The nanobody reviewed here covers a surface made mostly of strands on a C-type lysozyme inhibitor domain-containing protein from Snodgrassella. The patch mixes aromatic, aliphatic and charged side chains, and includes neighbouring loops and a little helix. Structures and outcomes alike are computed estimates, presumably reasonable but never measured.

Target sequence: MKKLLLLFLFGFSFQYSFGEEFKCLLENGKTVDLKINQNTVKYAYGKPNDLELVFSMAKSKLEFYRRDADNSMLMRLPYGGVYYEFGGDNKGPFLQIKNKKGRITFKSYCAD

Starting nanobody: QLQLVESGGGLVQAGGSLRLSCTASGSVNYMGWFRQGPGKEREFVAVISWSSGNTYYVDSVKGRFTISRDNAKNTLYLQMNSLKSEDTAVYYCAAGRRFFFLLDYWGKGTRVTVSS

Predicted starting complex, target first:
């Protein structure tokens, strides 16, 4: 209870707590956690107690694309010379990594 | 089951303004606008979170277009100002429940023509 009251007194922390979050367990056994507030996107990937990749970027760097084949949407995070892309199709939500040449080098669906 | 009905399209002169509306027949968590110009692929325009009000716009409309919502009417709006000929398109309302990139429901579109 006292920690919650302190969080309400600090508006900066309050903004992070009330942003948008997408979190899923991928079929490869890893968790992806994506948090978007008004200014910042945070990406976290790995097991809950052993994260493999964490990064933040300005929300303004998010890109949205429509995929040609199924009218679905991709949300893209450009980071580290590749694209981290979130989408969905008839198998459900997924994470994929695309290189600058447009080749998908990783893809995993949400297990749930 | 969820239905999206757009309105407000029409003919407008360049430099003019137009307001699009989209009414949802049921609960939504995210809504947005896409557009398809003549001979072009459908492109993203703007999206809003229903609960947080968090928004994102394509760069070409920033400062000219404003996305907004009216929770009481379950209605999404797009205020389009300083219209240009390249804004000519069919504008589609889209909605989803899980996240910004999972917009599973689409309206039939409303046509906007910007003349010089």
């Amino acid at each position: 209870m006292k920690k919650l009251l302190l969080l309400f007194l600090f508006g900066f922390s309050f903004q992070y707590s009330f942003g948008e979050e997408f979190k899923c367990l991928l079929e490869n056994g890893k968790t992806v956690d994506l948090k978007i507030n008004q200014n910042t996107v945070k990406y976290a990937y790995g097991k809950p107690n052993d994260l493999e990749l964490v990064f933040s970027m300005a929300k303004s760097k998010l890109e949205f694309y429509r995929r040609d084949a199924d009218n679905s949407m991709l949300m893209r995070l450009p980071y580290g010379g590749v694209y981290y892309e979130f989408g969905g199709d008839n198998k459900g939500p997924f994470l994929q990594i695309k290189n600058k040449k447009g080749r998908i080098t990783f893809k995993s669906y949400c297990a749930d | 089951q969820l239905q999206l009905v757009e309105s407000g399209g029409g003919l407008v002169q360049a430099g003019g303004s137009l307001r699009l509306s989209c009414t949802a027949s049921g609960s939504v968590n995210y809504m947005g606008w896409f557009r398809q110009g003549p001979g072009k692929e459908r492109e993203f325009v703007a999206v809003i979170s229903w609960s947080s009000g968090n928004t994102y716009y394509v760069d070409s409309v920033k400062g000219r277009f404003t996305i907004s919502r009216d929770n009481a009417k379950n209605t999404l709006y797009l205020q389009m100002n300083s219209l240009k000929s390249e804004d000519t398109a069919v504008y589609y309302c889209a909605a989803g429940r899980r996240f910004f990139f999972l917009l599973d429901y689409w309206g039939k579109g409303t046509r906007v023509t910007v003349s010089s």

Numbering runs sequentially along each chain and follows no antibody scheme. Every change is made in the binder, on the best design so far, called the incumbent.

The first variant is N54->D + F99->I. N54 grazes target E20, I36, N37 and K59, while F99 rests against target E20, E21, F22, I36 and M75. With these changes, the complex is predicted to be far less stable. No reliable pose emerges, so there are no new contacts to read. Losing the broad aromatic ring is a plausible cause, but the added charge may also matter.

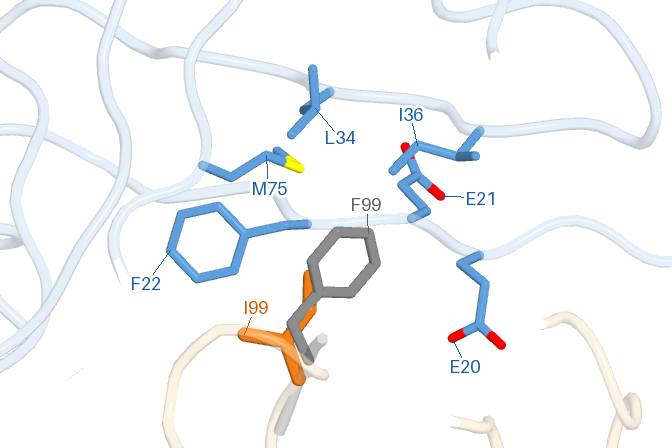
F99->I, with the old side chain gray, the new one orange, and target E20, E21, F22, L34, I36 and M75 blue. The close-ups each come from a single predicted structure, whose polar contacts are dashed; only those that persist from model to model count as bonds in the text.

S52->R replaces a serine that hydrogen-bonds to target E20. Against the incumbent, it likely loses on binding. The arginine forms a salt bridge with target E20 and a hydrogen bond to the backbone of target G19. These may not repay the cost of ordering and desolvating a long, charged side chain.

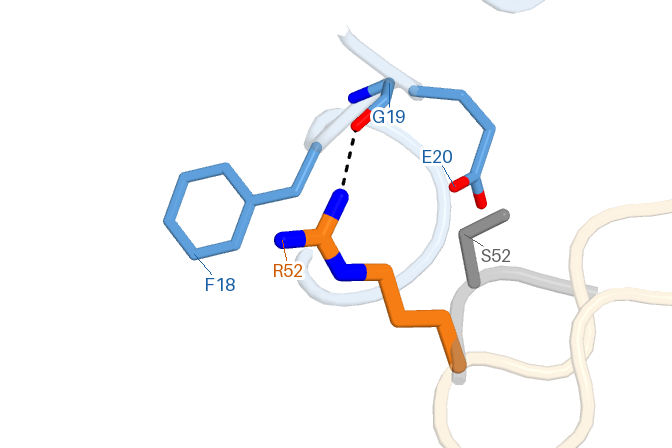
S52->R beside target F18, G19 and E20.

N54->S + F99->Y alters the asparagine near target K59 and the ring lying across target E20 to F22, I36 and M75. The pair decreases predicted affinity. The binder shifts, S54 makes only glancing contact, and Y99 meets target F22 and P93, while binder F100 takes up target M75. The salt bridge from binder E41 to target R66 disappears. The added hydroxyl may fit poorly where phenylalanine sat.

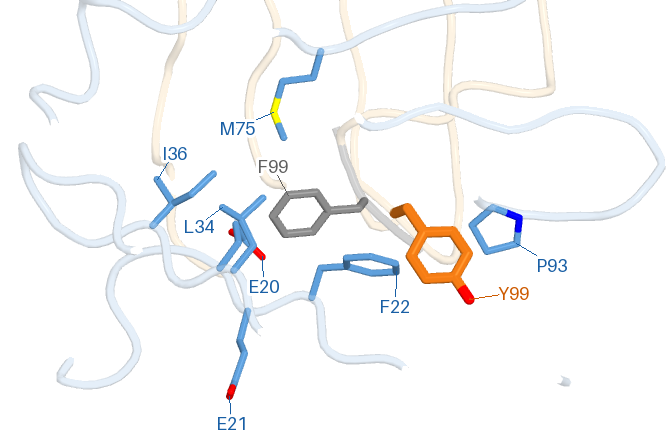
F99->Y among target E20, E21, F22, I36, M75 and P93.

In Y30->R + F101->V, the original tyrosine leans on and hydrogen-bonds to target E20, and the phenylalanine nestles against target F22, M75, F86 and G87. Assuming the binder acquires both, the complex is expected to be much less stable. The binder cannot be placed with confidence. Valine may underfill the hydrophobic patch, or arginine may be a poor substitute for tyrosine.

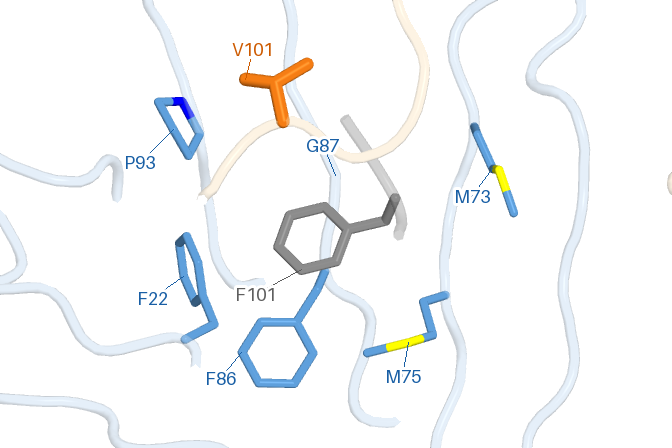
F101->V, laid onto the earlier pose, with target F22, M75, F86 and G87.

F100->H changes a ring that lies against target E20. It likely loses to the incumbent on binding by a wide margin. The histidine only brushes target F22, and the pose moves, taking binder F99 from target E20 and E21 toward G92 and P93. This suggests that a nonpolar ring at 100 helps seat the whole loop.

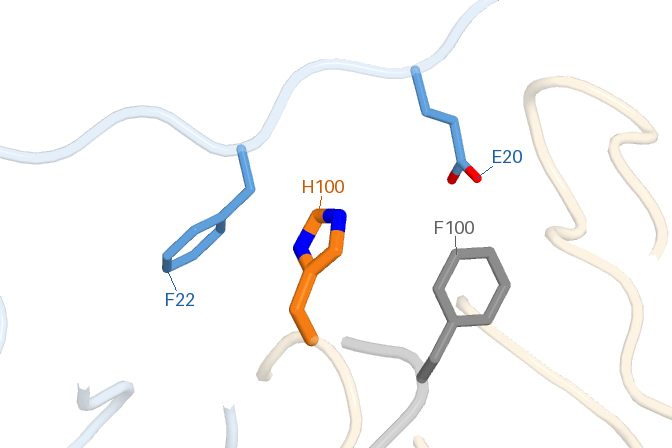
F100->H near target E20 and F22, with the old binder laid onto the new pose.

N54->I + T55->A replaces two residues in marginal contact, N54 with target E20, I36, N37 and K59, and T55 with K59 alone. The pair increases predicted affinity and becomes the incumbent. I54 settles against target N37, Q38 and K59, while A55 remains peripheral. Isoleucine probably fits the carbon portions of these polar residues, though neither change is tested alone.

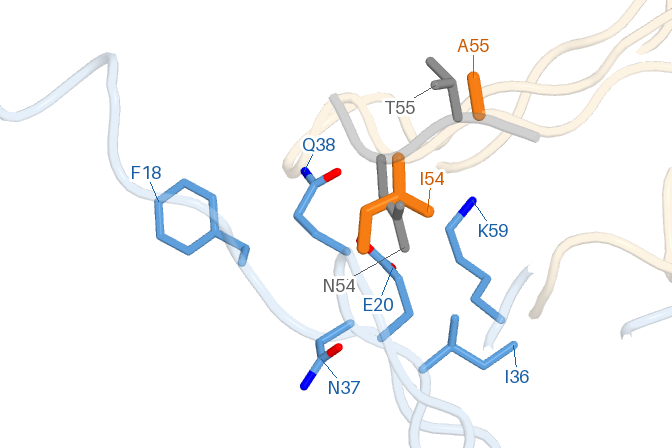
N54->I + T55->A with target I36, N37, Q38 and K59.

Y56->I + F99->R removes one ring from target F64 and another from target E20 to F22, I36 and M75. The resulting complex is modelled as far less stable. In a displaced pose, I56 reaches target K59, L62 and F64, but R99 keeps only target F22, and binder R42 comes close to the like charge of target R66. Arginine seems ill suited to this largely nonpolar site, despite the nearby glutamates.

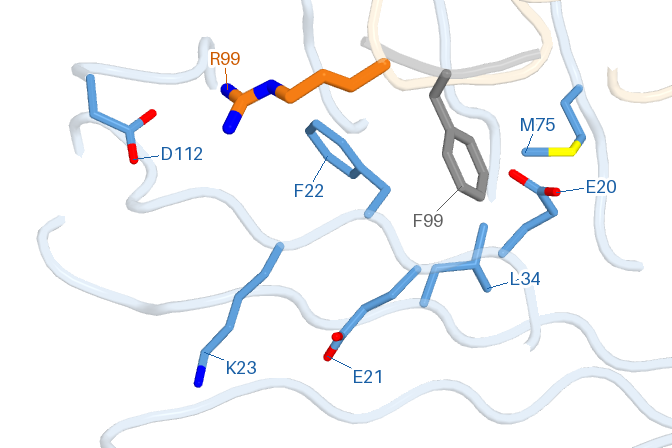
F99->R with target E20, E21, F22 and M75.

R97->N changes a residue with no lasting target contact. Against the incumbent, it likely ties on binding and is not kept. The asparagine also stays clear of the target, which presumably explains the indifference.

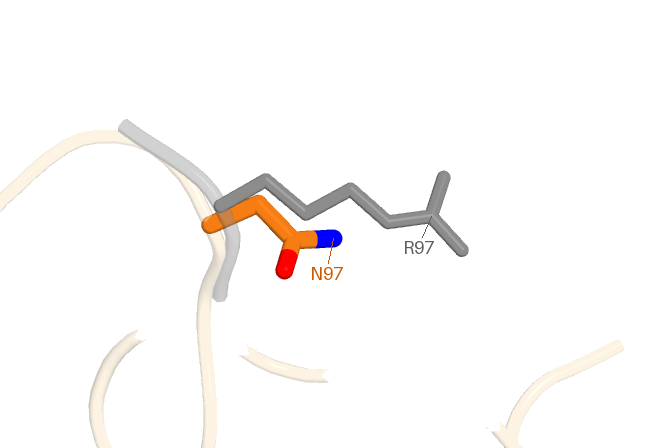
R97->N, with no target residue close enough to draw.

W50->T replaces a tryptophan that has no consistent hold on the target. The change increases computed affinity and is carried forward. Threonine makes no steady contact either, so contacts do not explain the gain. A smaller residue might help its binder neighbours S49 and S52 settle around target E20.

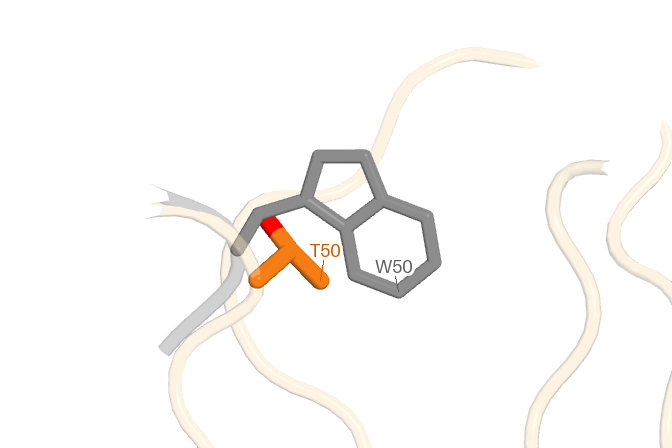
W50->T, with no target residue within drawing range.

I54->S + F99->Y alters residues resting on target I36, N37 and K59 and on target E20 to F22, I36 and M75, respectively. With both, the complex is predicted to be far less stable. The pose shifts, S54 merely skims target G19, and Y99 again sits on target F22 and P93. Two hydrophobic footholds are probably disturbed at once.

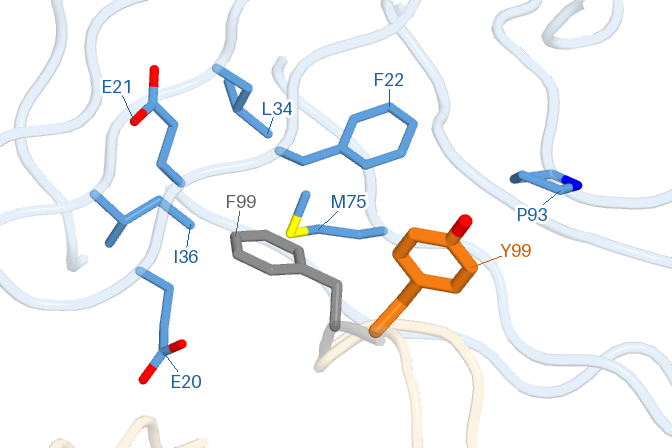
F99->Y beside target E20, F22, I36, M75 and P93.

D104->Q neutralizes an aspartate that does not steadily engage the target. It likely matches the incumbent on binding and is left behind. Glutamine finds no partner either, so this charge appears unimportant to the interface.

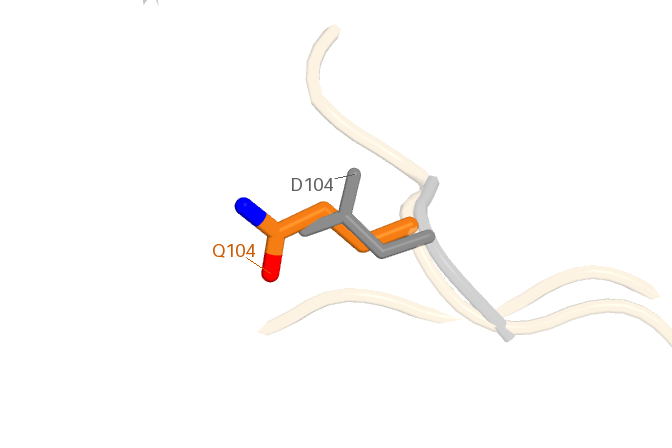
D104->Q, with no target residue near enough to show.

S52->Y + A55->W enlarges two small residues, the serine hydrogen-bonded to target E20 and the alanine whose backbone now bonds to target K59. Predicted affinity is essentially unaltered, and the incumbent stays. Y52 lies on target F18 and G19 with a backbone hydrogen bond to E20, while W55 keeps the backbone bond and adds target Q38. The gains may be offset as binder F44 leaves target M73 and binder I54 leaves target K59.

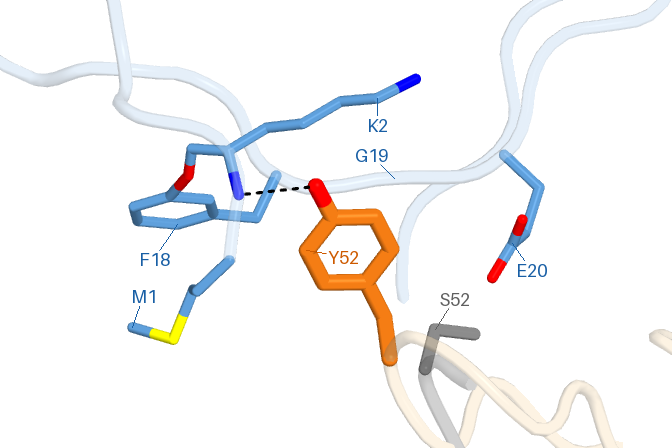
S52->Y with target F18, G19 and E20.

R97->N returns, now alongside T50, with the arginine still lacking a steady target partner. The complex is expected to be about as stable as before, and the change is not adopted. N97 remains unengaged, and binder I54 loses contact with target K59 at no evident cost.

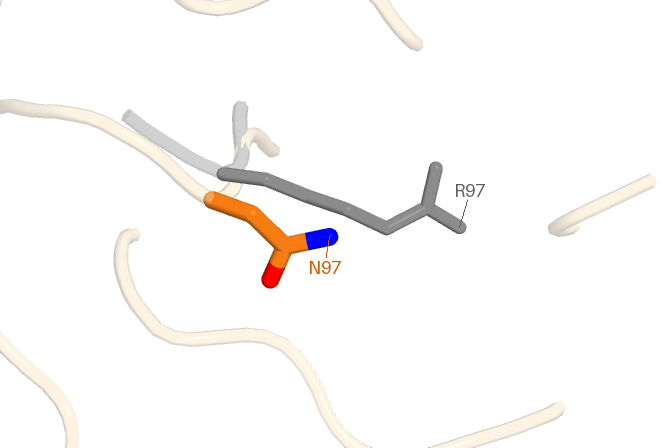
R97->N, with no target residue in drawing range.

R98->K + F99->Y changes an arginine that grazes target F22, P93 and D112, and the ring spanning target E20 to F22, I36 and M75. Against the incumbent, it likely loses on binding. K98 holds no steady contact, and Y99 once more takes target F22 and P93, with binder F100 moving onto target M75. The same rearrangement with different companion changes points to the hydroxyl, without isolating it.

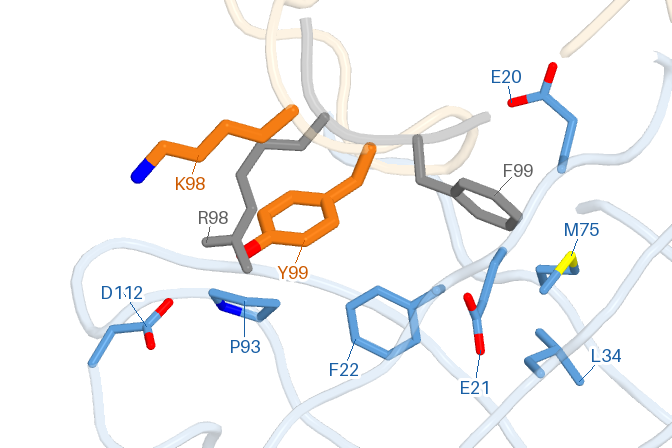
R98->K + F99->Y with target E20, F22, M75, P93 and D112.

In A55->V + F101->P, the outgoing alanine bonds through its backbone to target K59, and the phenylalanine covers target F22, M75, F86 and G87. The pair decreases modelled affinity. V55 preserves the bond, while P101 touches target M73 to M75, F86 and G87 but misses F22. The binder moves, and its F99 leaves target E20, E21 and I36, perhaps because proline reshapes the loop.

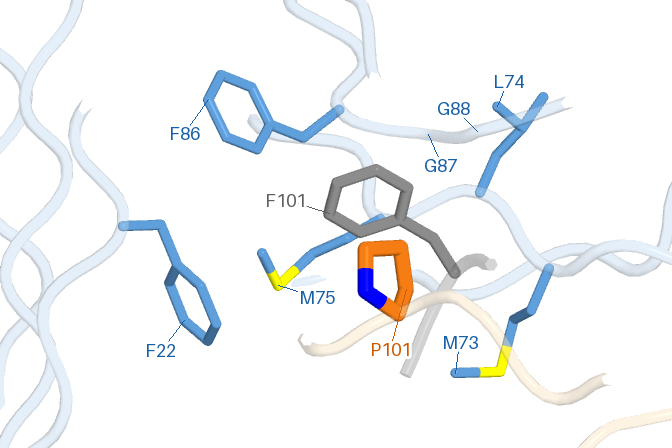
F101->P among target F22, M73, L74, M75, F86 and G87.

I54->T + L102->E replaces the isoleucine on target I36, N37 and K59 and the leucine on target P93. Given these changes, the complex is predicted to be much less stable. T54 scarcely reaches target K59, and binder A55 loses its backbone bond there. E102 still meets target P93, but proline offers a carboxylate no partner. Both sites plausibly suffer from the added polarity.

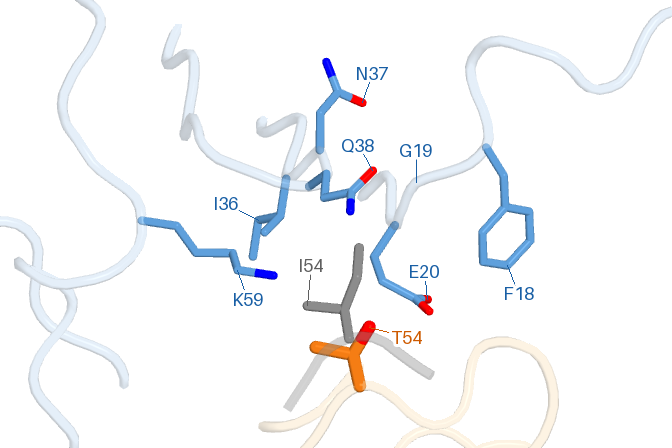
I54->T near target I36, N37, Q38 and K59.

V28->T + Y56->F changes a valine without steady target contact and a tyrosine lying on target K59, L62 and F64. It likely wins on binding and replaces the incumbent. T28 remains unengaged, F56 keeps those contacts and adds target I36, and binder F101 gains target M73. Without the hydroxyl, the ring may sit more snugly on this nonpolar surface.

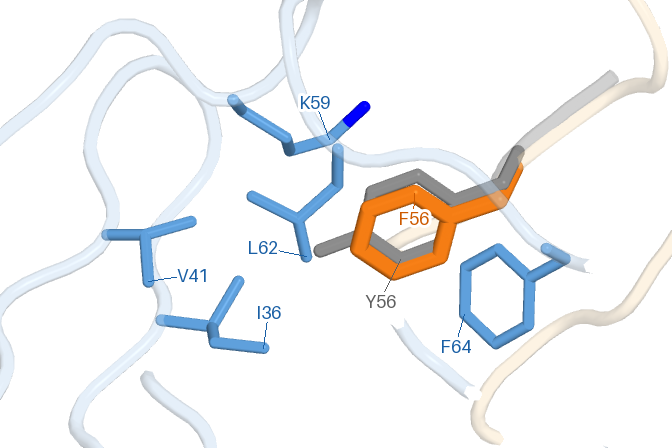
Y56->F with target I36, V41, K59, L62 and F64.

F56->Y restores the hydroxyl to the ring touching target I36, K59, L62 and F64. The change decreases predicted affinity, so F56 stays. Tyrosine gives up target I36 and keeps the rest. Since binder T28 is unchanged, this isolates a preference for phenylalanine at 56.

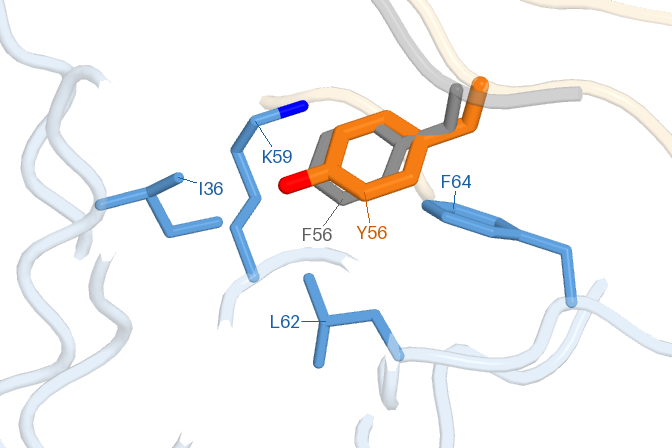
F56->Y with target I36, K59, L62 and F64.

The best design overall carries V28->T + W50->T + N54->I + T55->A + Y56->F. It is predicted to bind far better than the starting nanobody, with a confidently modelled interface.

Final sequence: QLQLVESGGGLVQAGGSLRLSCTASGSTNYMGWFRQGPGKEREFVAVISTSSGIAFYVDSVKGRFTISRDNAKNTLYLQMNSLKSEDTAVYYCAAGRRFFFLLDYWGKGTRVTVSS

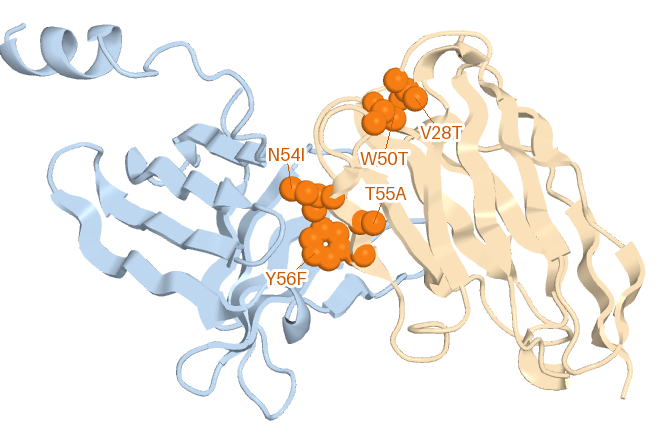
The final complex, with the target pale blue, the binder pale orange, and side chains that differ from the start as orange spheres.

The predictions favor a hydrophobic binder loop, with phenylalanines at 99, 100 and 101 covering target F22, I36, F64, M75 and F86, and leucine at 102 on target P93. Of these, only position 100 is tested alone. They also favor isoleucine at 54 and phenylalanine at 56 around target I36 and K59, with a backbone hydrogen bond from 55 that survives several side chains. The hydroxyl-bearing binder residues Y30, S49 and S52 hydrogen-bond to target E20, while binder F34, F44 and V47, never varied, cover target F64, R66 and M73. Threonine is preferred to tryptophan at 50, for reasons the contacts leave open.

Predicted binding falls in variants that put polar or charged groups at 99, 100 or 102, remove the ring at 99 or 101, place small polar residues at 54, restore tyrosine at 56, or put arginine at 52. Neutralizing 97 or 104 makes little computed difference, and neither a new salt bridge nor extra bulk is by itself a sign of better predicted binding.